Mutations in a helical minibinder modelled against 40S ribosomal protein S12

The starting design was a minibinder of 63 residues that laid two helices against a largely helical face of metazoan 40S ribosomal protein S12. All structures and binding effects described here were computed, and none was measured.

Target sequence: MAEEGIAAGGVMDVNTALQEVLKTALIHDGLARGIREAAKALDKRQAHLCVLASNCDEPMYVKLVEALCAEHQINVDDNKKLGEWVGLCKIDREGKPRKVVGCSCVVVKDYGKESQAKDVIEEYFKCKK

Starting binder sequence: GWREREIRRTRRLLRSFNAVLAELEEAAKRMSDGEALAMNRMMRDISRRFIARNERKLARLLQ

A model of the two together, with the target as the first chain:
């Protein structure tokens, strides 16, 4: 497992923290991936975090999800990167992602574990107000 | 202050949800696929619930 870049007392940046949070949530079946699953989770008030891709294909439904997320959303600029981070891809023999399916929206329903990454995300929202 | 900002925020949310609901209603008229229609209906139901919640919040703020 690669070391994190915090040995010198640095703080994990939000982008790195987001990737770790999504990975942990995926392992624990805590993600709603895609607009349909995300909207259902938000309606049930199960969402702790929304991640939206700026290059979405379904603006009407994304607009709804944005309004439901209110203050707990993070935007990413590439739906293919979001798809990769949440496991919508095949992993080749060398352990590299390929055949990545773009994902416009992901909701975290369950972070899974306590982590530095989760703490960074929570602090980000406290400072963003 | 804070109360006035919350009123403005709530009114903006209501305008947004009502616009989304209107778009969904128009789109449903052109749908024939059962899965697409079911997703649209689900999204309309969610929108209506959120509108109702925010209308109640607005009423309390205006008391």
């Amino acid at each position: 497992m690669a070391e994190e870049g915090i040995a010198a007392g640095g703080v994990m940046d939000v982008n790195t923290a987001l990737q770790e949070v999504l990975k942990t949530a995926l392992i624990h079946d805590g993600l709603a991936r895609g607009i349909r699953e995300a909207a259902k989770a938000l309606d049930k008030r199960q969402a702790h975090l929304c991640v939206l891709a700026s290059n979405c294909d379904e603006p009407m439904y994304v607009k709804l999800v944005e309004a439901l997320c209110a203050e707990h959303q993070i935007n990413v600029d590439d739906n293919k990167k979001l798809g990769e981070w949440v496991g919508l891809c095949k992993i080749d023999r060398e352990g590299k992602p390929r055949k990545v399916v773009g994902c416009s929206c992901v909701v975290v329903k369950d972070y899974g574990k306590e982590s530095q990454a989760k703490d960074v995300i929570e602090e980000y929202f406290k400072c963003k107000k | 202050g804070w109360r006035e900002r919350e009123i403005r925020r709530t009114r903006r949310l209501l305008r947004s949800f009502n616009a989304v609901l209107a778009e969904l209603e128009e789109a449903a008229k052109r749908m024939s696929d059962g899965e697409a229609l079911a997703m649209n209906r689900m999204m309309r139901d969610i929108s209506r619930r959120f509108i109702a919640r925010n209308e109640r919040k607005l009423a309390r703020l205006l008391q």

From the binder's first helix, Phe17, Val20 and Leu24 covered a mostly nonpolar target patch formed by Met60, Tyr61, Leu64, Ala67 and Leu68, while Glu23 paired with target Lys63. From its second helix, Met39, Met43, Ile46 and Phe50 extended this cover toward target Ile35 and Ala39. At the rim, binder Met42 lay against target Arg36 and Lys40, and binder Arg49 formed a salt bridge with target Asp43. Each variant was made from the baseline, the best design up to that point, and compared with it. All mutations were in the binder.

Changing leucine 24 to methionine and arginine 49 to proline gave a variant that ranked worse. It could not be placed reliably on the target, so its contacts were unknown. Leu24 had rested on target Met60 and Tyr61. Proline both removes the charge that paired with target Asp43 and tends to break helices, making it a plausible but unproven cause.

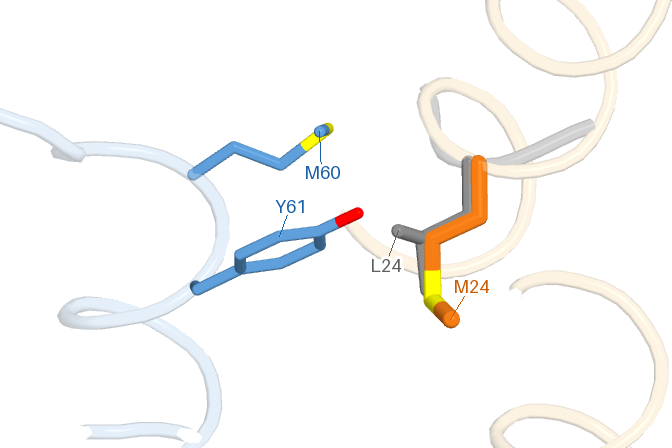
Leucine 24 to methionine, laid onto the baseline pose near target Met60 and Tyr61, with the old side chain gray, the new one orange and target residues blue. Dashes in these pictures mark polar contacts in a single prediction; only those that persist from model to model count as bonds in the text.

Isoleucine 46 to methionine came out behind in the prediction, again with an uncertain pose. Ile46 had sat among target Ala39, Asp43 and Leu68. Since methionine is also hydrophobic, the compact, branched shape of isoleucine may have mattered here.

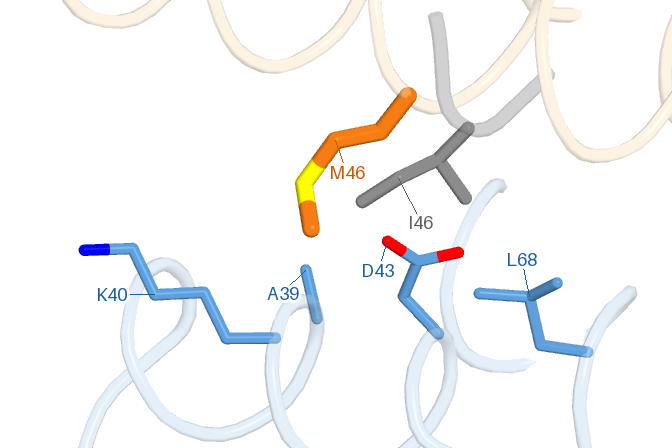
Isoleucine 46 to methionine, with target Ala39, Lys40, Asp43 and Leu68.

Leucine 24 to glycine, with phenylalanine 50 to leucine, was inferior by the score. No dependable pose emerged. Both mutations shrank side chains that had covered nonpolar target surface, at Met60 and Tyr61 and at Leu68 respectively, and glycine can also loosen a helix.

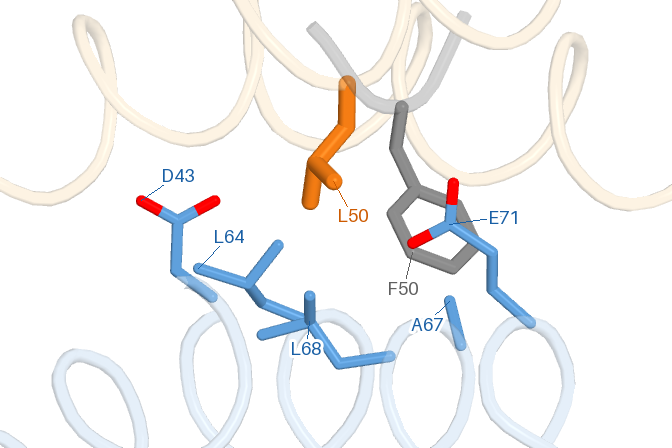
Phenylalanine 50 to leucine, with target Leu64, Ala67, Leu68 and Glu71.

Arginine 9 to histidine was predicted to be tolerated, with no real change in rank, and was not kept. The arginine, on the first helix, had only grazed target Ala70 and Glu71, so presumably little was lost when histidine made no lasting contact.

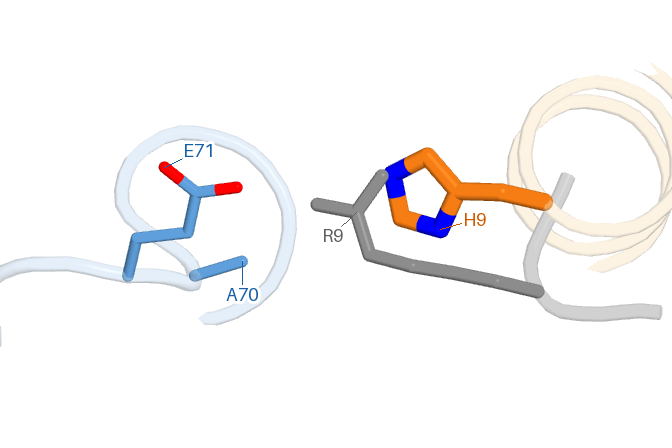
Arginine 9 to histidine, with target Ala70 and Glu71.

The variant combining alanine 38 to glutamate and methionine 42 to glutamate ranked better and became the baseline. Where methionine had simply lain against target Arg36 and Lys40, Glu42 formed salt bridges with both, while Glu38 came just within reach of Arg36. Elsewhere, binder Arg9 gained hydrogen bonds to the backbone of target Ala70 and Glu71. Acidic side chains plausibly suited the basic rim, although neither mutation was tested alone.

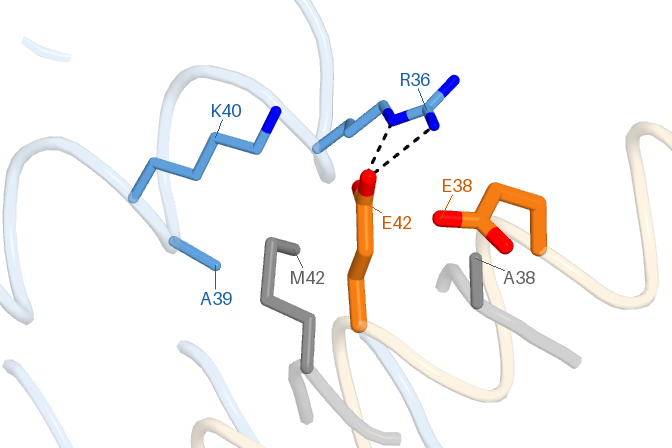
Methionine 42 to glutamate and alanine 38 to glutamate, with target Arg36, Ala39 and Lys40.

Serine 16 to threonine and phenylalanine 50 to tryptophan together came out ahead in the prediction, and both were carried forward. Serine had brushed target Ala67, whereas threonine settled against Lys63. Tryptophan retained the contact with target Leu68 and hydrogen-bonded to Asp43, but both it and binder Arg53 lost touch with target Glu71. The gain could not be assigned to either mutation.

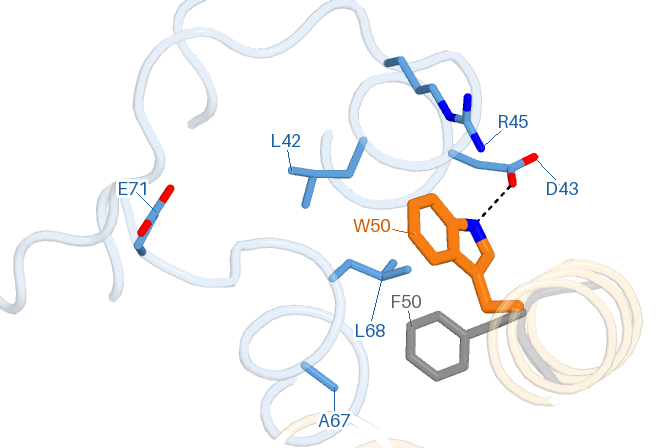
Phenylalanine 50 to tryptophan, with target Asp43, Arg45, Leu68 and Glu71.

On its own, arginine 49 to glutamine was predicted to be damaging. The salt bridge with target Asp43 gave way to a marginal contact, suggesting that a shorter, neutral side chain could not stand in for the positive charge.

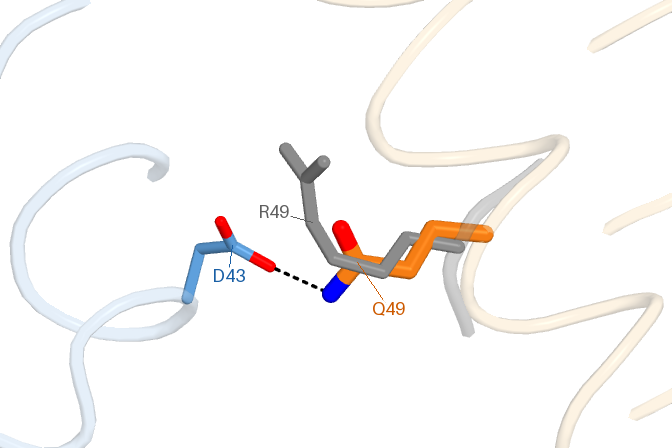
Arginine 49 to glutamine, with target Asp43.

Glutamate 35 to tyrosine ranked level with the baseline and was not adopted. The ring leaned on target Arg36 in place of the former salt bridge, and binder Glu38 took up that pairing, which may have offset the loss.

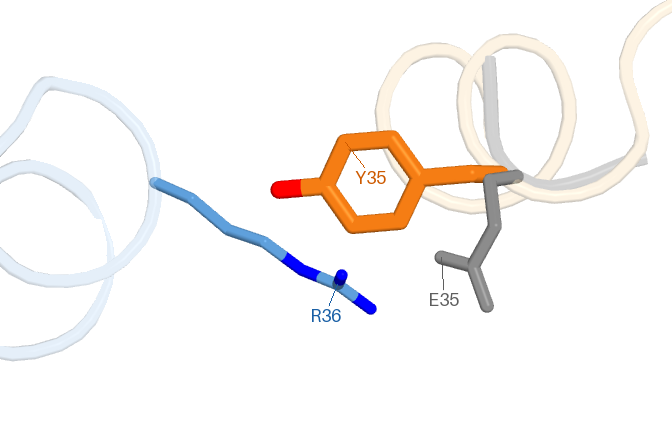
Glutamate 35 to tyrosine, with target Arg36.

With methionine 31 to glutamine and methionine 43 to glutamine, the design ranked worse. Position 31, in the loop, remained at the fringe of target Tyr61. Gln43 still met target Tyr61 and Leu64 but no longer Ala39. A polar amide in this nonpolar environment seemed the likelier liability.

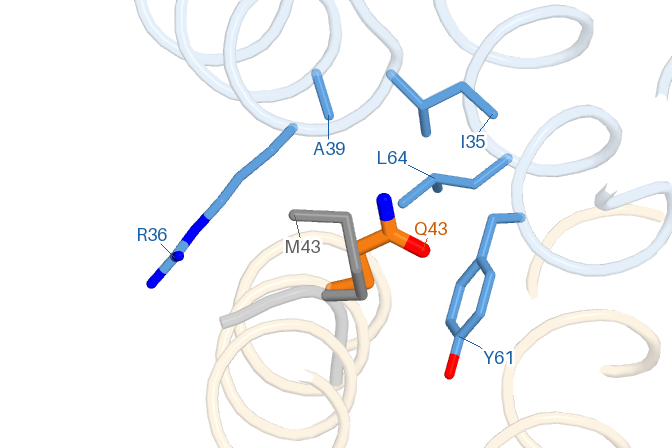
Methionine 43 to glutamine, with target Ala39, Tyr61 and Leu64.

Phenylalanine 17 to leucine, paired with asparagine 40 to lysine, came out far behind in the prediction. Lys40 of the binder gained a hydrogen bond to target Tyr61, but Leu17 scarcely reached target Leu64, Ala67 and Leu68, and binder Ile46 also lost Leu68. Leucine was probably too small to fill the space left by the aromatic ring.

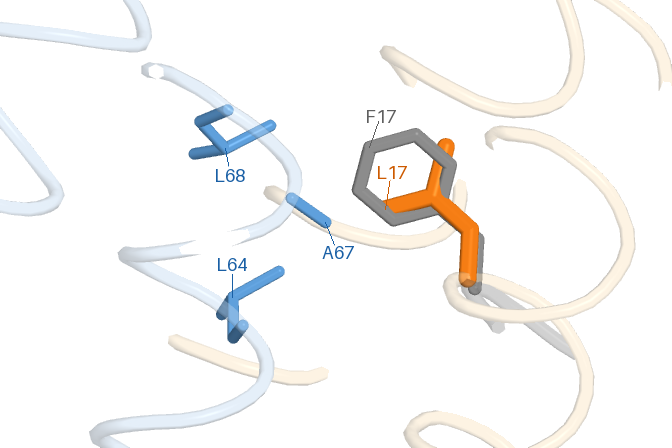
Phenylalanine 17 to leucine, with target Leu64, Ala67 and Leu68.

Tryptophan 50 to alanine was superior by the score and gave a new baseline. The hydrogen bond to target Asp43 disappeared, and alanine only skimmed Leu68 and Glu71. However, binder Ile46 now reached target Lys40 and Leu64, and binder Met43 reached Arg36. Removing bulk may have let the second helix seat more closely, so the tryptophan's own contacts had been a poor guide to its value.

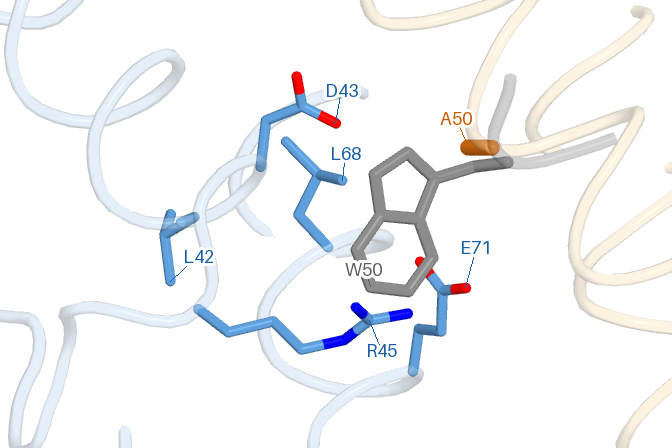
Tryptophan 50 to alanine, with target Asp43, Leu68 and Glu71.

Mutating glutamate 23 to isoleucine and aspartate 45 to glutamate was predicted to be damaging. Ile23 stayed against target Met60 but could not form the salt bridge with Lys63, and binder Arg9 lost its backbone hydrogen bonds. Binder position 45 had no stable contact in either form, which pointed to position 23 as the more probable cause.

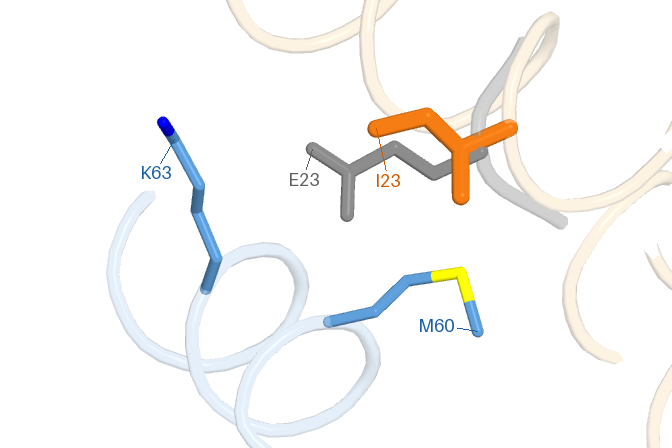
Glutamate 23 to isoleucine, with target Met60 and Lys63.

A variant carrying phenylalanine 17 to methionine and glutamate 42 to arginine ranked far worse. Of the target residues under the ring, Leu64, Ala67, Leu68 and Glu71, methionine retained only Leu68. Arg42 gave up the salt bridges to target Arg36 and Lys40 and brought a positive charge close to Arg36. Poorer packing and repulsion could both have contributed.

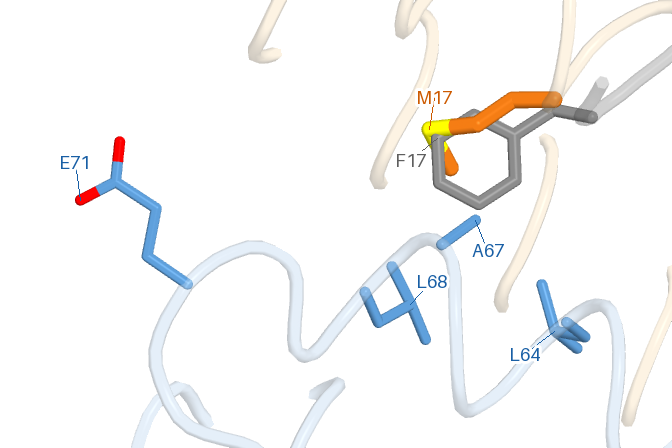
Phenylalanine 17 to methionine, with target Leu64, Ala67, Leu68 and Glu71.

Glutamate 42 to phenylalanine was predicted to be neutral, and the baseline stood. The ring lay against target Arg36 and Lys40, whose long side chains offer nonpolar surface as well as charge. This packing apparently made up for the salt bridges, so an acid was not essential here.

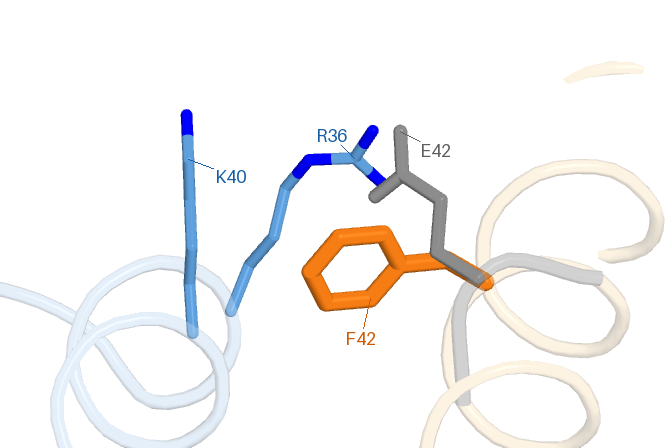
Glutamate 42 to phenylalanine, with target Arg36 and Lys40.

Phenylalanine 17 to leucine, this time with isoleucine 46 to glutamine, was far inferior by the score. Leucine again made only faint contact with the target's nonpolar patch. Gln46 hydrogen-bonded to the backbone of target Ala39 but let go of Lys40, Leu64 and Leu68. Both helices thus loosened their hold on the same leucines, a loss the new bond seemingly could not repay.

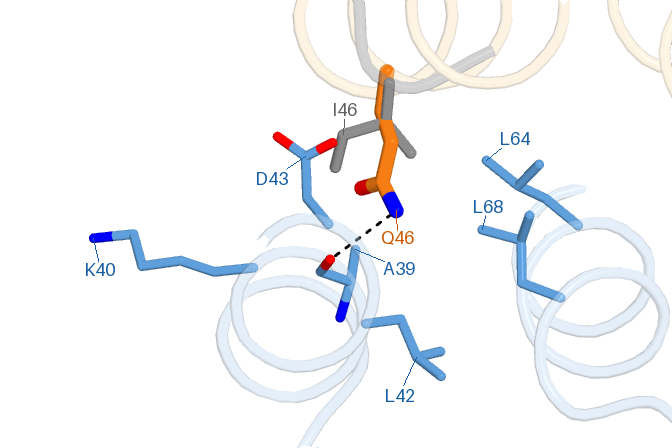
Isoleucine 46 to glutamine, with target Ala39, Lys40, Asp43, Leu64 and Leu68.

Glutamate 38 to aspartate and methionine 43 to lysine left the design far behind in the prediction. Asp38 lost what had been only a slight contact with target Arg36. Lys43 left target Arg36 and Ala39 and lay against Met60, Tyr61 and Leu64, where the cost of burying an unpaired charge offered the stronger explanation.

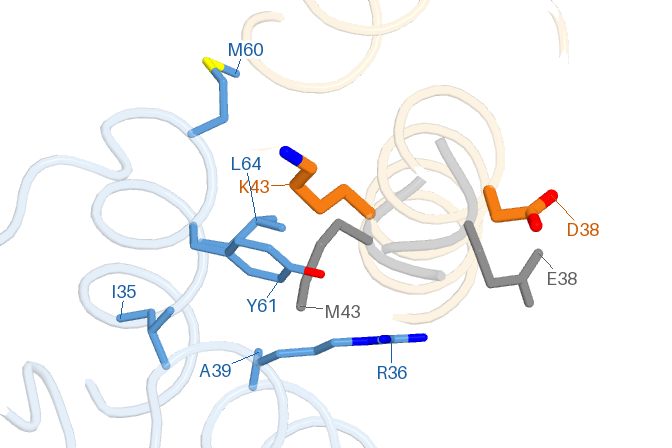
Methionine 43 to lysine and glutamate 38 to aspartate, with target Arg36, Ala39, Met60, Tyr61 and Leu64.

The combination of methionine 39 to glutamate and arginine 53 to histidine ranked worse. Glu39 kept the contacts with target Arg36 and Tyr61 but sat near the like charge of Glu58. Arg53, despite its closeness to target Arg45, had formed salt bridges with Asp43 and Glu71, and histidine formed neither. Either electrostatic change might have been responsible.

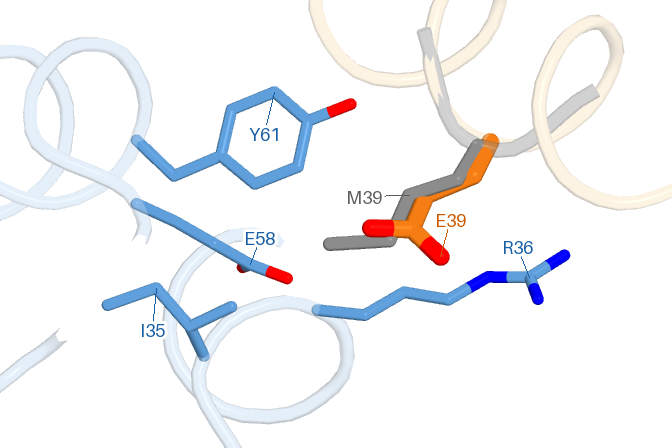
Methionine 39 to glutamate, with target Arg36, Glu58 and Tyr61.

Arginine 12 to glycine, together with alanine 50 to lysine, was inferior by the score. Lys50 formed salt bridges with target Asp43 and Glu71 and a hydrogen bond to His72, but binder Arg53 lost those same bridges and binder Ile46 lost target Leu64. The lysine may merely have displaced existing interactions. Position 12 had no stable contact before or after, though glycine could have weakened the first helix.

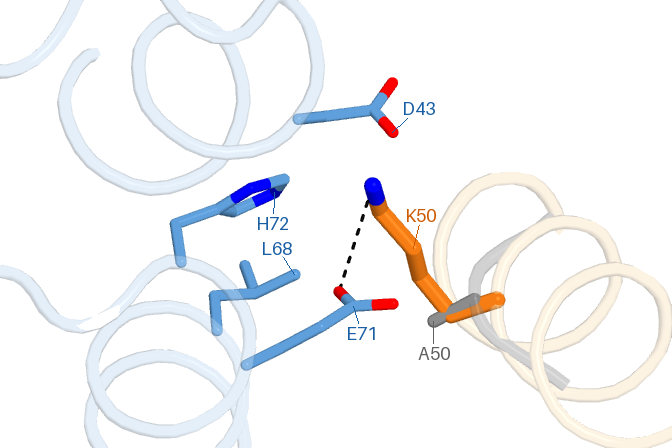
Alanine 50 to lysine, with target Asp43, Leu68, Glu71 and His72.

Methionine 43 to glutamate, with arginine 53 to tyrosine, was predicted to be severely damaging. Glu43 lost target Arg36 and Ala39 and placed a charge against Tyr61 and Leu64, while Tyr53 forfeited the salt bridges to target Asp43 and Glu71. Neutral polar, positive and negative residues at position 43 had thus all accompanied losses, consistent with a need for a hydrophobic one, though each came with a second mutation.

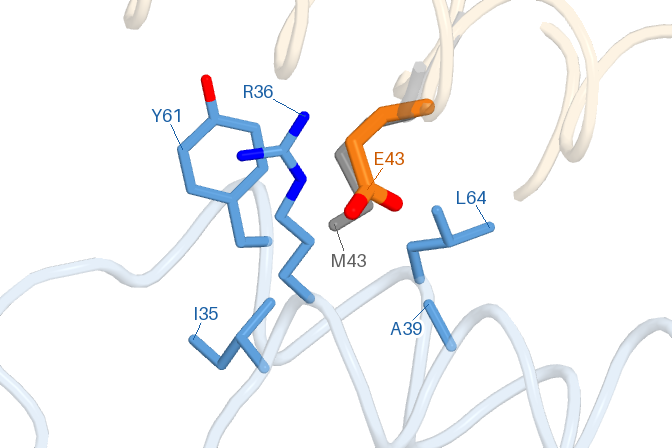
Methionine 43 to glutamate, with target Arg36, Ala39, Tyr61 and Leu64.

The best design overall was the baseline established by tryptophan 50 to alanine. It differed from the start by serine 16 to threonine, alanine 38 to glutamate, methionine 42 to glutamate and phenylalanine 50 to alanine. It ranked far better than the starting design, and its interface was predicted with confidence.

Final binder sequence: GWREREIRRTRRLLRTFNAVLAELEEAAKRMSDGEALEMNREMRDISRRAIARNERKLARLLQ

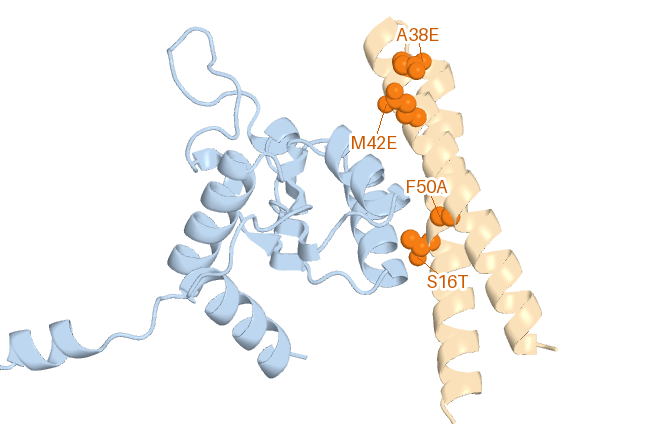
The final complex, with the target pale blue, the binder pale orange and side chains that differ from the start as orange spheres.

For this target, the predictions favored a well-fitted hydrophobic center. The binder's aromatic Phe17 and branched Ile46 covered target Leu64 and Leu68, Met43 lay between target Ala39, Tyr61 and Leu64, and Val20, Leu24 and Met39 completed the cover toward target Met60 and Tyr61. Around this center they favored complementary charge: an acid at binder position 23 for target Lys63, arginines at 49 and 53 for target Asp43 and Glu71, and glutamate or an equally ranked phenylalanine at 42 for target Arg36 and Lys40. At position 50, small alanine was preferred to tryptophan. The predictions argued against smaller side chains at 17, polar or charged ones at 43 and 46, like charges facing each other, and probably glycine or proline within the helices, although much of this evidence came from paired mutations.